# Substitutions in a minibinder against a probable nitronate monooxygenase

A tryptophan stands out in one loop of the binding site on this target, a probable nitronate monooxygenase from Fructilactobacillus. The starting design is a 64-residue minibinder with three helices.

Target sequence: MEANKMSKNPITKILGIKYPLIQAPLNWLTDAKFVAAVSNAGGLGTFGPNAGKTSPEQDSMKTLTEEIKRAQQLTDKPFAVNLMVSSSDDFIYPNQVFETALAAGVRTFVLSGFLNTELIKKVKKSGSKLIVREMNSTVSGAKEAEKLGADVIVATGYDEGGVIPTTGFGTFTTVPRIVDAVSIPVIAAGGVTDVRGVRAAFALGAQGVYVGTRLIVTNENRTAQITKEKIVDSGVNDILLVAPNQRSIKNAAADKWAAEFDDGDHETFAATRKAGGVRPAMLDGKINDGVISFDVGIDNIHEIKSVWEVVDEMMADFK

Starting binder: SRRERYYAIADEVMKELGLDLDDFSDSEQAQLEALMERLEEKDADDETVRAELRRLILFLMMFW

Predicted starting complex, target first:
């Protein structure tokens, strides 16, 4: 791989990384080992919500600090922390996450959710890099994020796993719409699982990719081994909608919620979360309990690999 | 009072979702209180309060 080719990419230049691949935050499923592995492989590792925690009762700021310090022992490459913003007026909690991470030495942030002007200005005033991923990718939101000083925009399509955009617009149409709206670099999210998805994202005008569920199926990710094996043995016909905004691979719990959702109960999202969300199946290996959050690109994932192998294969054109 | 009405709306929204206040962490409860304070400052009507509280509750649950 030629270093000069990668240094010309605006994402790699802005973020100080080798490849234009950002690991999505992945609620409950990120820890120091995984984040450092992504950064060492040349992408941008990102601590998501509940990083390093195994139960809701653990102190989130203390655990995040410990995970950041551990990651700093495992990599000298940049990594990011996710800031979840619940509304345009939500400042206090995401600012607490920001200050905790900044104090620990983090200088790259992923703002997810809604745009808070005060928070964005504060992040930029600190000299940090800011990636913005709105809950629903919109032209007006992308323009506003650019105006406020965002360095990179994530354009997210309906194909993604986890909690999905409610507008229902696919990656193929969303990415060019956002690319045309702003002058700052755009990265593509939703259904990007292999080198073909990367090539397609660039053809649509993106200058990098934002990858979540493919990286779950790696040796370094903390998802339970039995659950990774189930994912490899599953296909797109095993993906259910269990709520308006939630996909899951079928299991006993998901089958029940999908049936209730199909019968008109649109409040199943709350039921999934009260049952523990992704924790029972994805952290604890109880494969018939809770949500197994995954992307509709699942048919492209055939084996558990190292993070290094996944990044190397997806970034084949950037070597 | 306006504040008491907002708490009643919050309780109704939680019950509709099968929840109660004890399902939320202290930090999450503080976020709900902060939202109600902002809505009170804006003299928000009950329909707006219900929509905003429901939106925040569902958003917080994304991280459970």
């Amino acid at each position: 791989m030629e270093a000069n080719k990668m240094s010309k990419n605006p994402i790699t230049k802005i973020l100080g990384i080798k490849y234009p691949l950002i690991q999505a935050p992945l609620n409950w499923l990120t820890d120091a080992k995984f984040v450092a592995a992504v950064s060492n492989a040349g992408g941008l590792g990102t601590f998501g919500p509940n990083a390093g925690k195994t139960s809701p009762e653990q102190d989130s700021m203390k655990t995040l600090t410990e995970e950041i310090k551990r990651a700093q022992q495992l990599t000298d490459k940049p990594f990011a922390v996710n800031l979840m913003v619940s509304s345009s007026d939500d400042f206090i909690y995401p600012n607490q996450v920001f200050e905790t991470a900044l104090a620990a030495g983090v200088r790259t942030f992923v703002l997810s959710g809604f745009l808070n002007t005060e928070l964005i200005k504060k992040v930029k005033k600190s000299g940090s890099k800011l990636i913005v991923r709105e809950m629903n990718s919109t032209v007006s939101g992308a323009k506003e994020a650019e105006k406020l000083g965002a360095d990179v925009i994530v354009a997210t399509g309906y194909d993604e796993g986890g909690v999905i955009p409610t507008t229902g617009f696919g990656t193929f149409t969303t990415v060019p719409r956002i690319v045309d709206a702003v002058s700052i670099p755009v990265i593509a999210a939703g259904g990007v699982t292999d080198v073909r998805g990367v090539r397609a994202a660039f053809a649509l005008g993106a200058q990098g990719v934002y990858v979540g569920t493919r990286l779950i199926v790696t040796n370094e990710n903390r998802t339970a081994q039995i659950t990774k094996e189930k994912i490899v043995d599953s296909g797109v016909n095993d993906i259910l909608l269990v709520a308006p905004n939630q996909r899951s691979i079928k299991n006993a719990a998901a089958d029940k919620w999908a049936a209730e959702f199909d019968d008109g109960d649109h409040e199943t999202f709350a039921a999934t979360r009260k049952a523990g969300g992704v924790r029972p199946a994805m952290l604890d290996g109880k494969i018939n309990d809770g949500v197994i959050s995954f992307d509709v690109g699942i048919d492209n994932i055939h084996e558990i690999k190292s993070v290094w192998e996944v990044v190397d294969e997806m970034m084949a054109d950037f070597k | 009072s306006r504040r008491e009405r907002y708490y009643a709306i919050a309780d109704e929204v939680m019950k509709e979702l099968g929840l109660d206040l004890d399902d939320f962490s202290d930090s999450e409860q503080a976020q709900l209180e902060a939202l109600m304070e902002r809505l009170e400052e804006k003299d928000a009507d009950d329909e707006t309060v219900r929509a905003e509280l429901r939106r925040l509750i569902l958003f917080l649950m994304m991280f459970w």

Every structure and binding outcome here is computed, and none is measured. The tryptophan, target Trp28, meets the binder's C-terminal end. Each mutant is built on, and compared with, the incumbent, the best design up to that point.

## 1. R38Y

Arg38, in binder helix 2, rests against target Asp89. Variant R38Y is predicted to be strongly affinity-enhancing and becomes the incumbent.

Tyr38 also lies against Asp89, but the binder shifts. Its Leu19 reaches target Ala270 and its Asp23 engages target Arg273, while a salt bridge to target Glu267 is lost. The benefit may come from this reseating, since the local contact changes little.

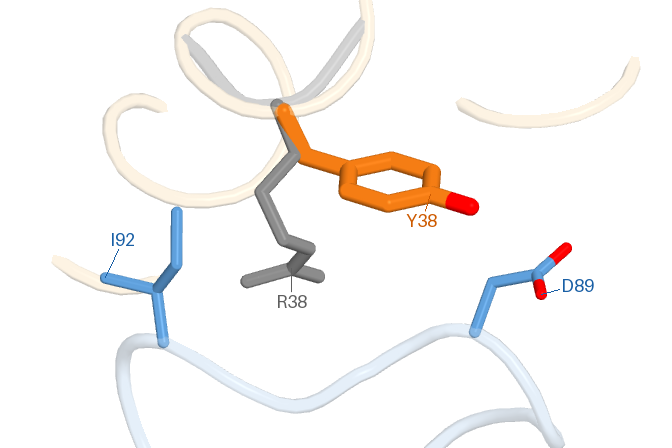
R38Y near target Asp89 and Ile92, with the old binder overlaid on the new pose, the old side chain gray, the new one orange and target residues blue. The close-ups each come from a single predicted structure, whose polar contacts are dashed; the discussion ignores those that don't recur across predictions.

## 2. L19F

Leu19, in the binder's first loop, touches target Ala270, Arg273 and Lys274. Once L19F is in the sequence, affinity is expected to be much lower, so the incumbent stays.

Phe19 keeps Ala270 and Arg273 but loses Lys274, and binder Asp23 no longer packs on Arg273. A rigid ring probably fits this helical surface less well than leucine.

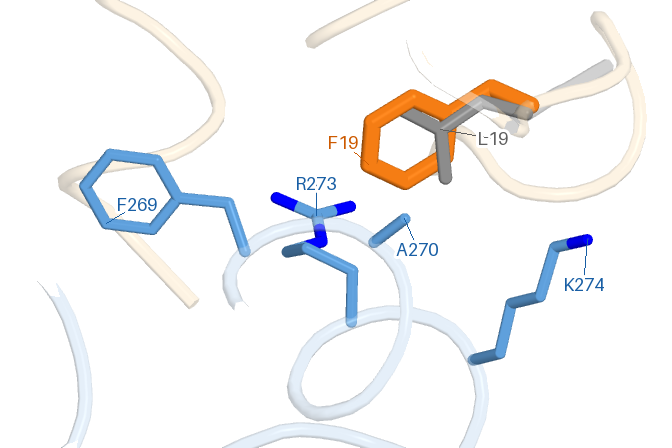
L19F with target Phe269, Ala270, Arg273 and Lys274.

## 3. L17F

Leu17, in binder helix 1, only grazes target Ala270. The predicted consequence of L17F is weakened binding, and it is not kept.

Phe17 reaches target His266, while binder Met62 loses target Met135. A new contact at the rim may come at the expense of a more central one.

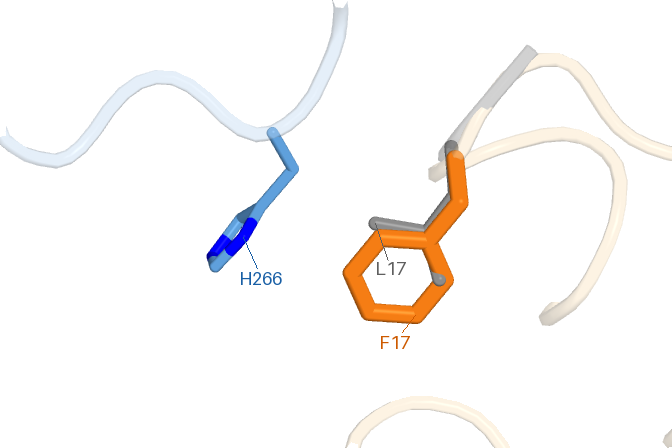
L17F beside target His266.

## 4. S27E+E52S+F59V+F63E

Ser27, in binder helix 2, hydrogen-bonds to target Ser60. In helix 3, Glu52 sits near the like-charged target Asp89, and Phe59 covers target Met84, Val85, Ser86, Phe114 and Met135. Binder Phe63 touches target Met84 and Val163, and its backbone bonds to target Arg273. Checked in silico, this mutant looks like a large upgrade, and all four substitutions carry forward.

Binder Glu27 keeps its bond to Ser60 and forms a salt bridge with target Lys53, although target Asp59 is close. Ser52 replaces a likely repulsion with a hydrogen bond to Asp89. Val59 retains Met84 and Ser86, and Glu63 hydrogen-bonds to target Trp28 and, through its backbone, to target Asn27. The pose shifts, bringing binder Tyr38 onto target Phe91 and Ile92. Better polar matching may help, but no substitution can be credited alone.

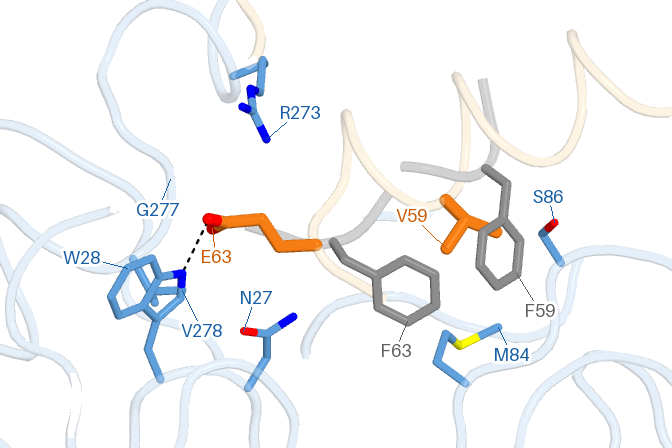
F63E and F59V with target Asn27, Trp28, Met84, Ser86 and Arg273.

## 5. R55Y

Arg55, in binder helix 3, lies along target Ser86 and Phe114. Variant R55Y is predicted to be strongly affinity-lowering, and the incumbent stands.

The mutant cannot be placed reliably on the target, so its contacts offer no explanation. Arginine's long, flexible side chain may follow this surface in a way a ring cannot.

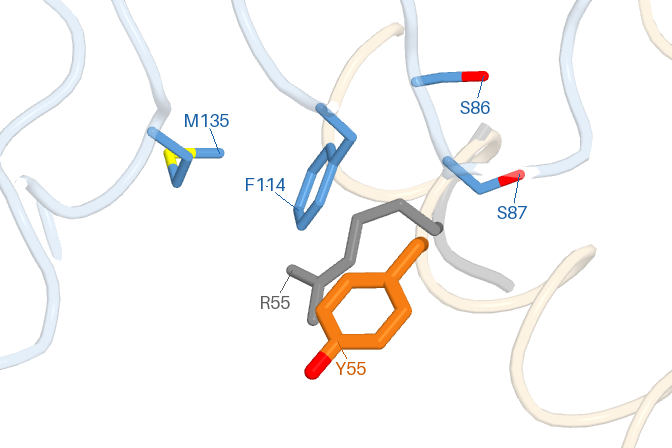
R55Y with target Ser86, Ser87, Phe114 and Met135.

## 6. R55L+M61D

Both positions are in binder helix 3, where Arg55 touches target Ser86 and Phe114, and Met61 touches target Ala270 and Arg273. With R55L+M61D in place, predicted affinity is lower, and neither is retained.

Leu55 keeps both partners. Asp61 forms a salt bridge with Arg273 but loses Ala270, and binder Leu60 gives up its backbone bond to Arg273. The new charge pair may not repay the lost packing, though either substitution could be responsible.

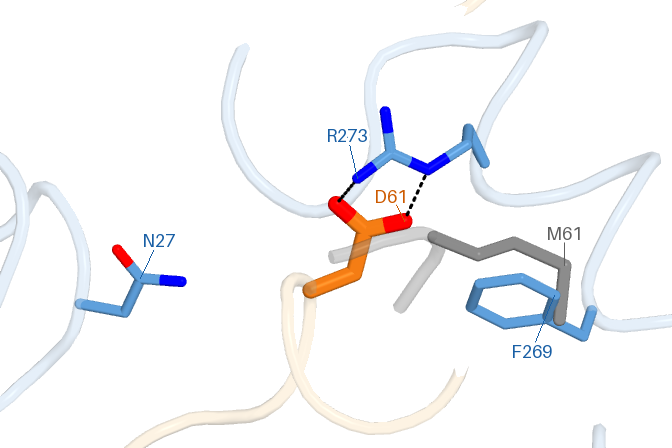
M61D near target Asn27, Phe269 and Arg273, with the old binder overlaid on the new pose.

## 7. L60D

Leu60, in binder helix 3, hydrogen-bonds to target Arg273 through its backbone. The computed consequence of L60D is greatly weakened binding, leaving the incumbent in place.

No dependable pose emerges. Leucine may support the binder's own fold here, and aspartate, charged and poorly suited to helices, could unsettle it.

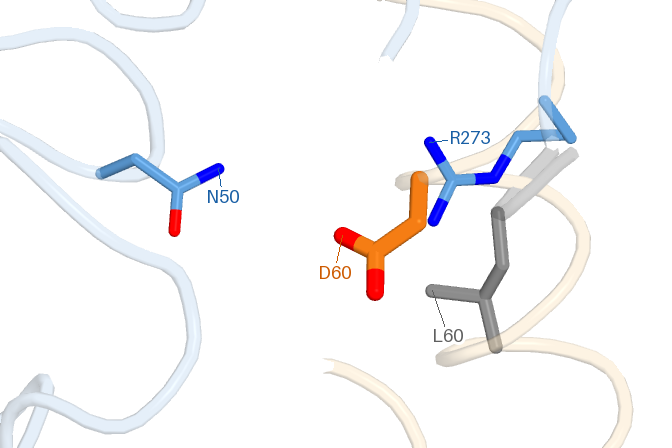
L60D with target Asn50 and Arg273.

## 8. Q31R+A44R

Gln31, in binder helix 2, rests on target Tyr93, while Ala44, in the following loop, has no consistent partner. On computational inspection the pair looks like an upgrade, and it becomes the incumbent.

Arg31 stays on Tyr93, and Arg44 forms a salt bridge with target Asp89. Binder Met62 and Glu63 gain backbone bonds to target Asn27 and Trp28, respectively, although Glu63's earlier bond to Trp28 and Ser52's to Asp89 disappear. Positive charge plausibly suits this acidic patch, but the two contributions are not separated.

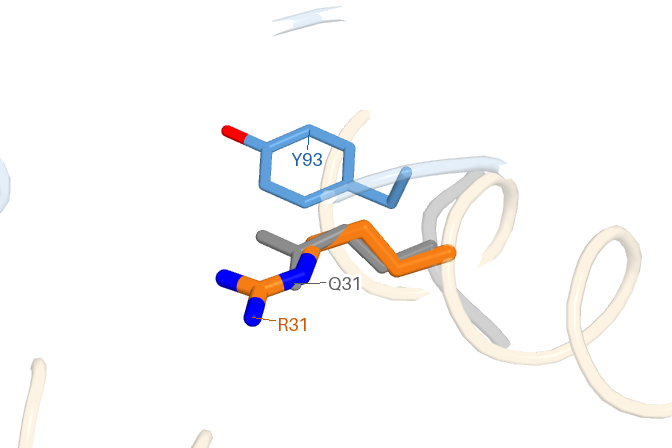
Q31R beside target Tyr93.

## 9. E28D+S52L+R55K+E63L

Glu28, in binder helix 2, forms a salt bridge with target Arg273. In helix 3, Ser52 brushes target Ser87 and Asp89, and Arg55 lies on target Ser86 and Phe114. Binder Glu63 packs against target Pro49, with backbone bonds to target Asn27, Trp28 and Asn50. This variant is predicted to be affinity-lowering and is set aside.

Leu52 touches Asp89, and Leu63 keeps the backbone bonds while adding target Met84. However, Asp28 loses the salt bridge, and Lys55 leaves Phe114 and only skims Ser86 and Ser87. These two shorter side chains may preserve charge without sufficient reach.

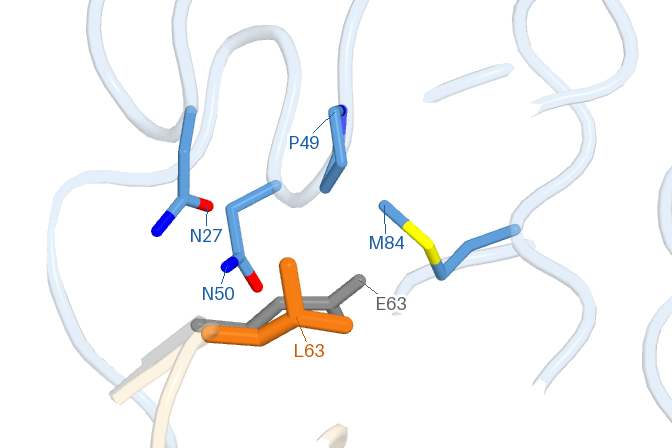
E63L with target Asn27, Pro49, Asn50 and Met84.

## 10. E63R

Binder Glu63, at the end of helix 3, contacts target Asn27, Trp28, Pro49 and Asn50. Once E63R is introduced, affinity is expected to be lower, so glutamate remains.

Arg63 makes only glancing contact with target Asn27, Gln246 and Ser293. Its backbone bonds vanish, as do those from binder Met62 to Asn27 and from binder Trp64 to Trp28. The longer, positive side chain apparently unseats the whole C-terminal end.

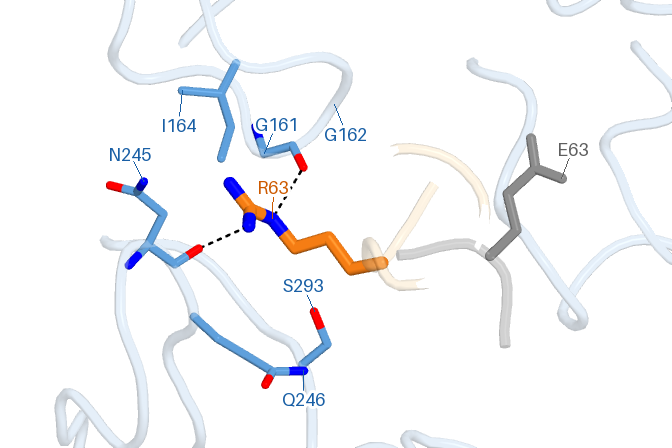
E63R near target Gly162, Gln246 and Ser293, with the old binder overlaid on the new pose.

## 11. F24Y+R31K+L60V+E63R

Binder Phe24, in the first loop, packs against target Arg273, which also bonds to the backbone of binder Leu60. Binder Arg31 lies on target Tyr93, and Glu63 holds the target's Trp28 region. The predicted consequence of these substitutions is greatly weakened binding, and none is adopted.

Tyr24 and Lys31 keep their partners, while Val60 touches Arg273 without the backbone bond. The pose shifts, and Arg63 moves to target Gly162 and Val163. E63R is unfavorable alone, so it probably contributes, and the other substitutions may deepen the loss.

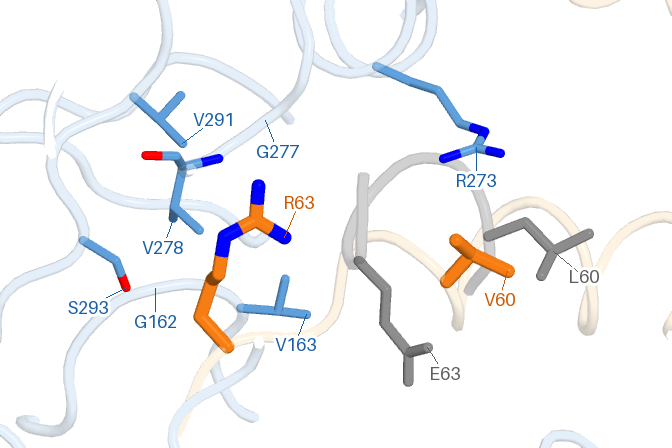
E63R and L60V near target Gly162, Val163 and Arg273, with the old binder overlaid on the new pose.

## 12. L19I+F24M+Y38G+E63K

Binder Leu19 and Phe24 both touch target Arg273, and Leu19 also touches Ala270. Binder Tyr38 covers target Asp89, Phe91 and Ile92 and hydrogen-bonds to Glu118, while binder Glu63 sits by target Trp28. Assessed in silico, the mutant looks like a severe downgrade, and the incumbent holds.

Its pose is too uncertain to interpret. Glycine removes a broadly contacting ring and tends to destabilize helices, and lysine may share arginine's difficulty at position 63.

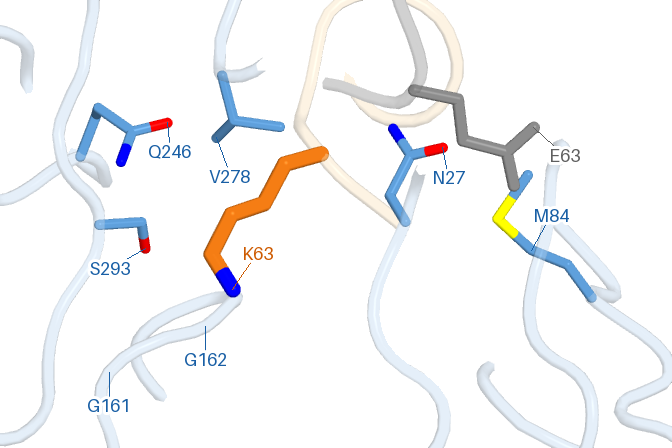
E63K with target Asn27, Met84, Gly162 and Gln246.

## 13. E28F+Y38F+L58N+E63D

Binder Glu28 pairs with target Arg273, and Tyr38 bonds to target Glu118 while covering Asp89, Phe91 and Ile92. In binder helix 3, Leu58 packs against target Phe269 and Glu63 holds the Trp28 region. The variant is predicted to be strongly affinity-lowering and is discarded.

Phe28 has no stable partner, and Phe38 keeps its packing but lacks the hydroxyl for Glu118. Asn58 scarcely reaches Phe269, while Asp63 touches target Val278 and loses the backbone bonds. Any of these losses could matter, and negative charge alone seems insufficient to seat position 63.

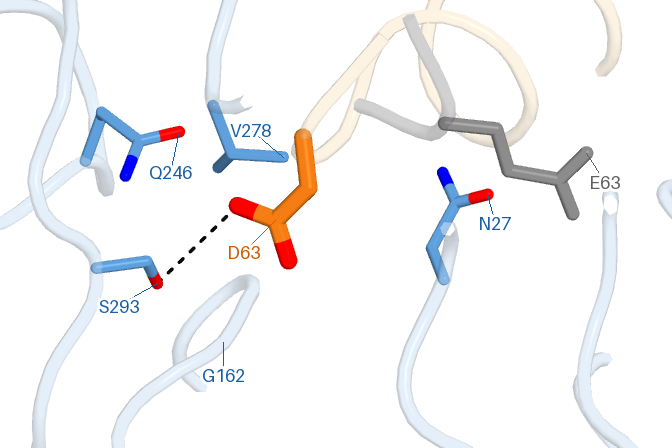
E63D near target Asn27, Gln246 and Val278, with the old binder overlaid on the new pose.

## 14. R44A+E63Y

Binder Arg44 forms a salt bridge with target Asp89, and binder Glu63 makes backbone bonds to target Asn27, Trp28 and Asn50. With R44A+E63Y in the sequence, computed affinity is lower, and the incumbent is unchanged.

Ala44 loses the salt bridge. Tyr63 packs against target Asn27, Pro49 and Met84 but keeps only the Trp28 backbone bond, and binder Met62 loses its bond to Asn27. Both polar losses plausibly contribute.

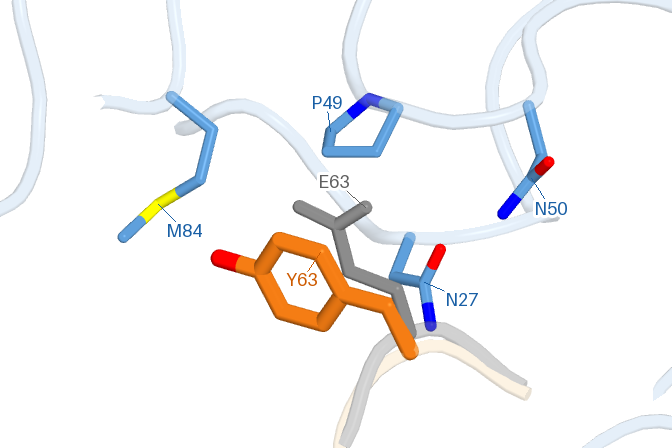
E63Y with target Asn27, Pro49, Asn50 and Met84.

## Final design and what the target favors

The best design is mutant 8, carrying S27E+Q31R+R38Y+A44R+E52S+F59V+F63E. It has a confidently modelled interface and is predicted to bind far better than the starting design.

Final binder: SRRERYYAIADEVMKELGLDLDDFSDEEQARLEALMEYLEEKDRDDETVRASLRRLILVLMMEW

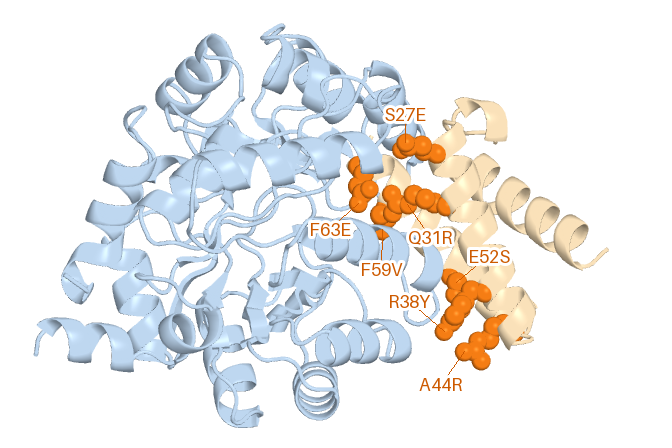
The final complex, with the target pale blue, the binder pale orange and side chains that differ from the start as orange spheres.

The predictions favor a binder that engages three regions. At target Asn27, Trp28 and Asn50, the backbone of binder residues 62 to 64 supplies hydrogen bonds, with glutamate at 63 in the best design. At target Asp89 to Tyr93, they favor tyrosine at binder position 38 and arginines at 31 and 44, with flexible Arg55 and compact Val59 over nearby target Ser86. Around target Phe269 and Arg273, they favor hydrophobic binder residues Leu19, Phe24, Leu58 and Met61, with Glu28 long enough to reach the arginine.

Single substitutions argue against phenylalanine at binder positions 17 and 19, tyrosine at 55, aspartate at 60 and arginine at 63. Combined substitutions suggest, less firmly, avoiding shorter side chains at 28 and 55, glycine at 38 and loss of the charge at 44.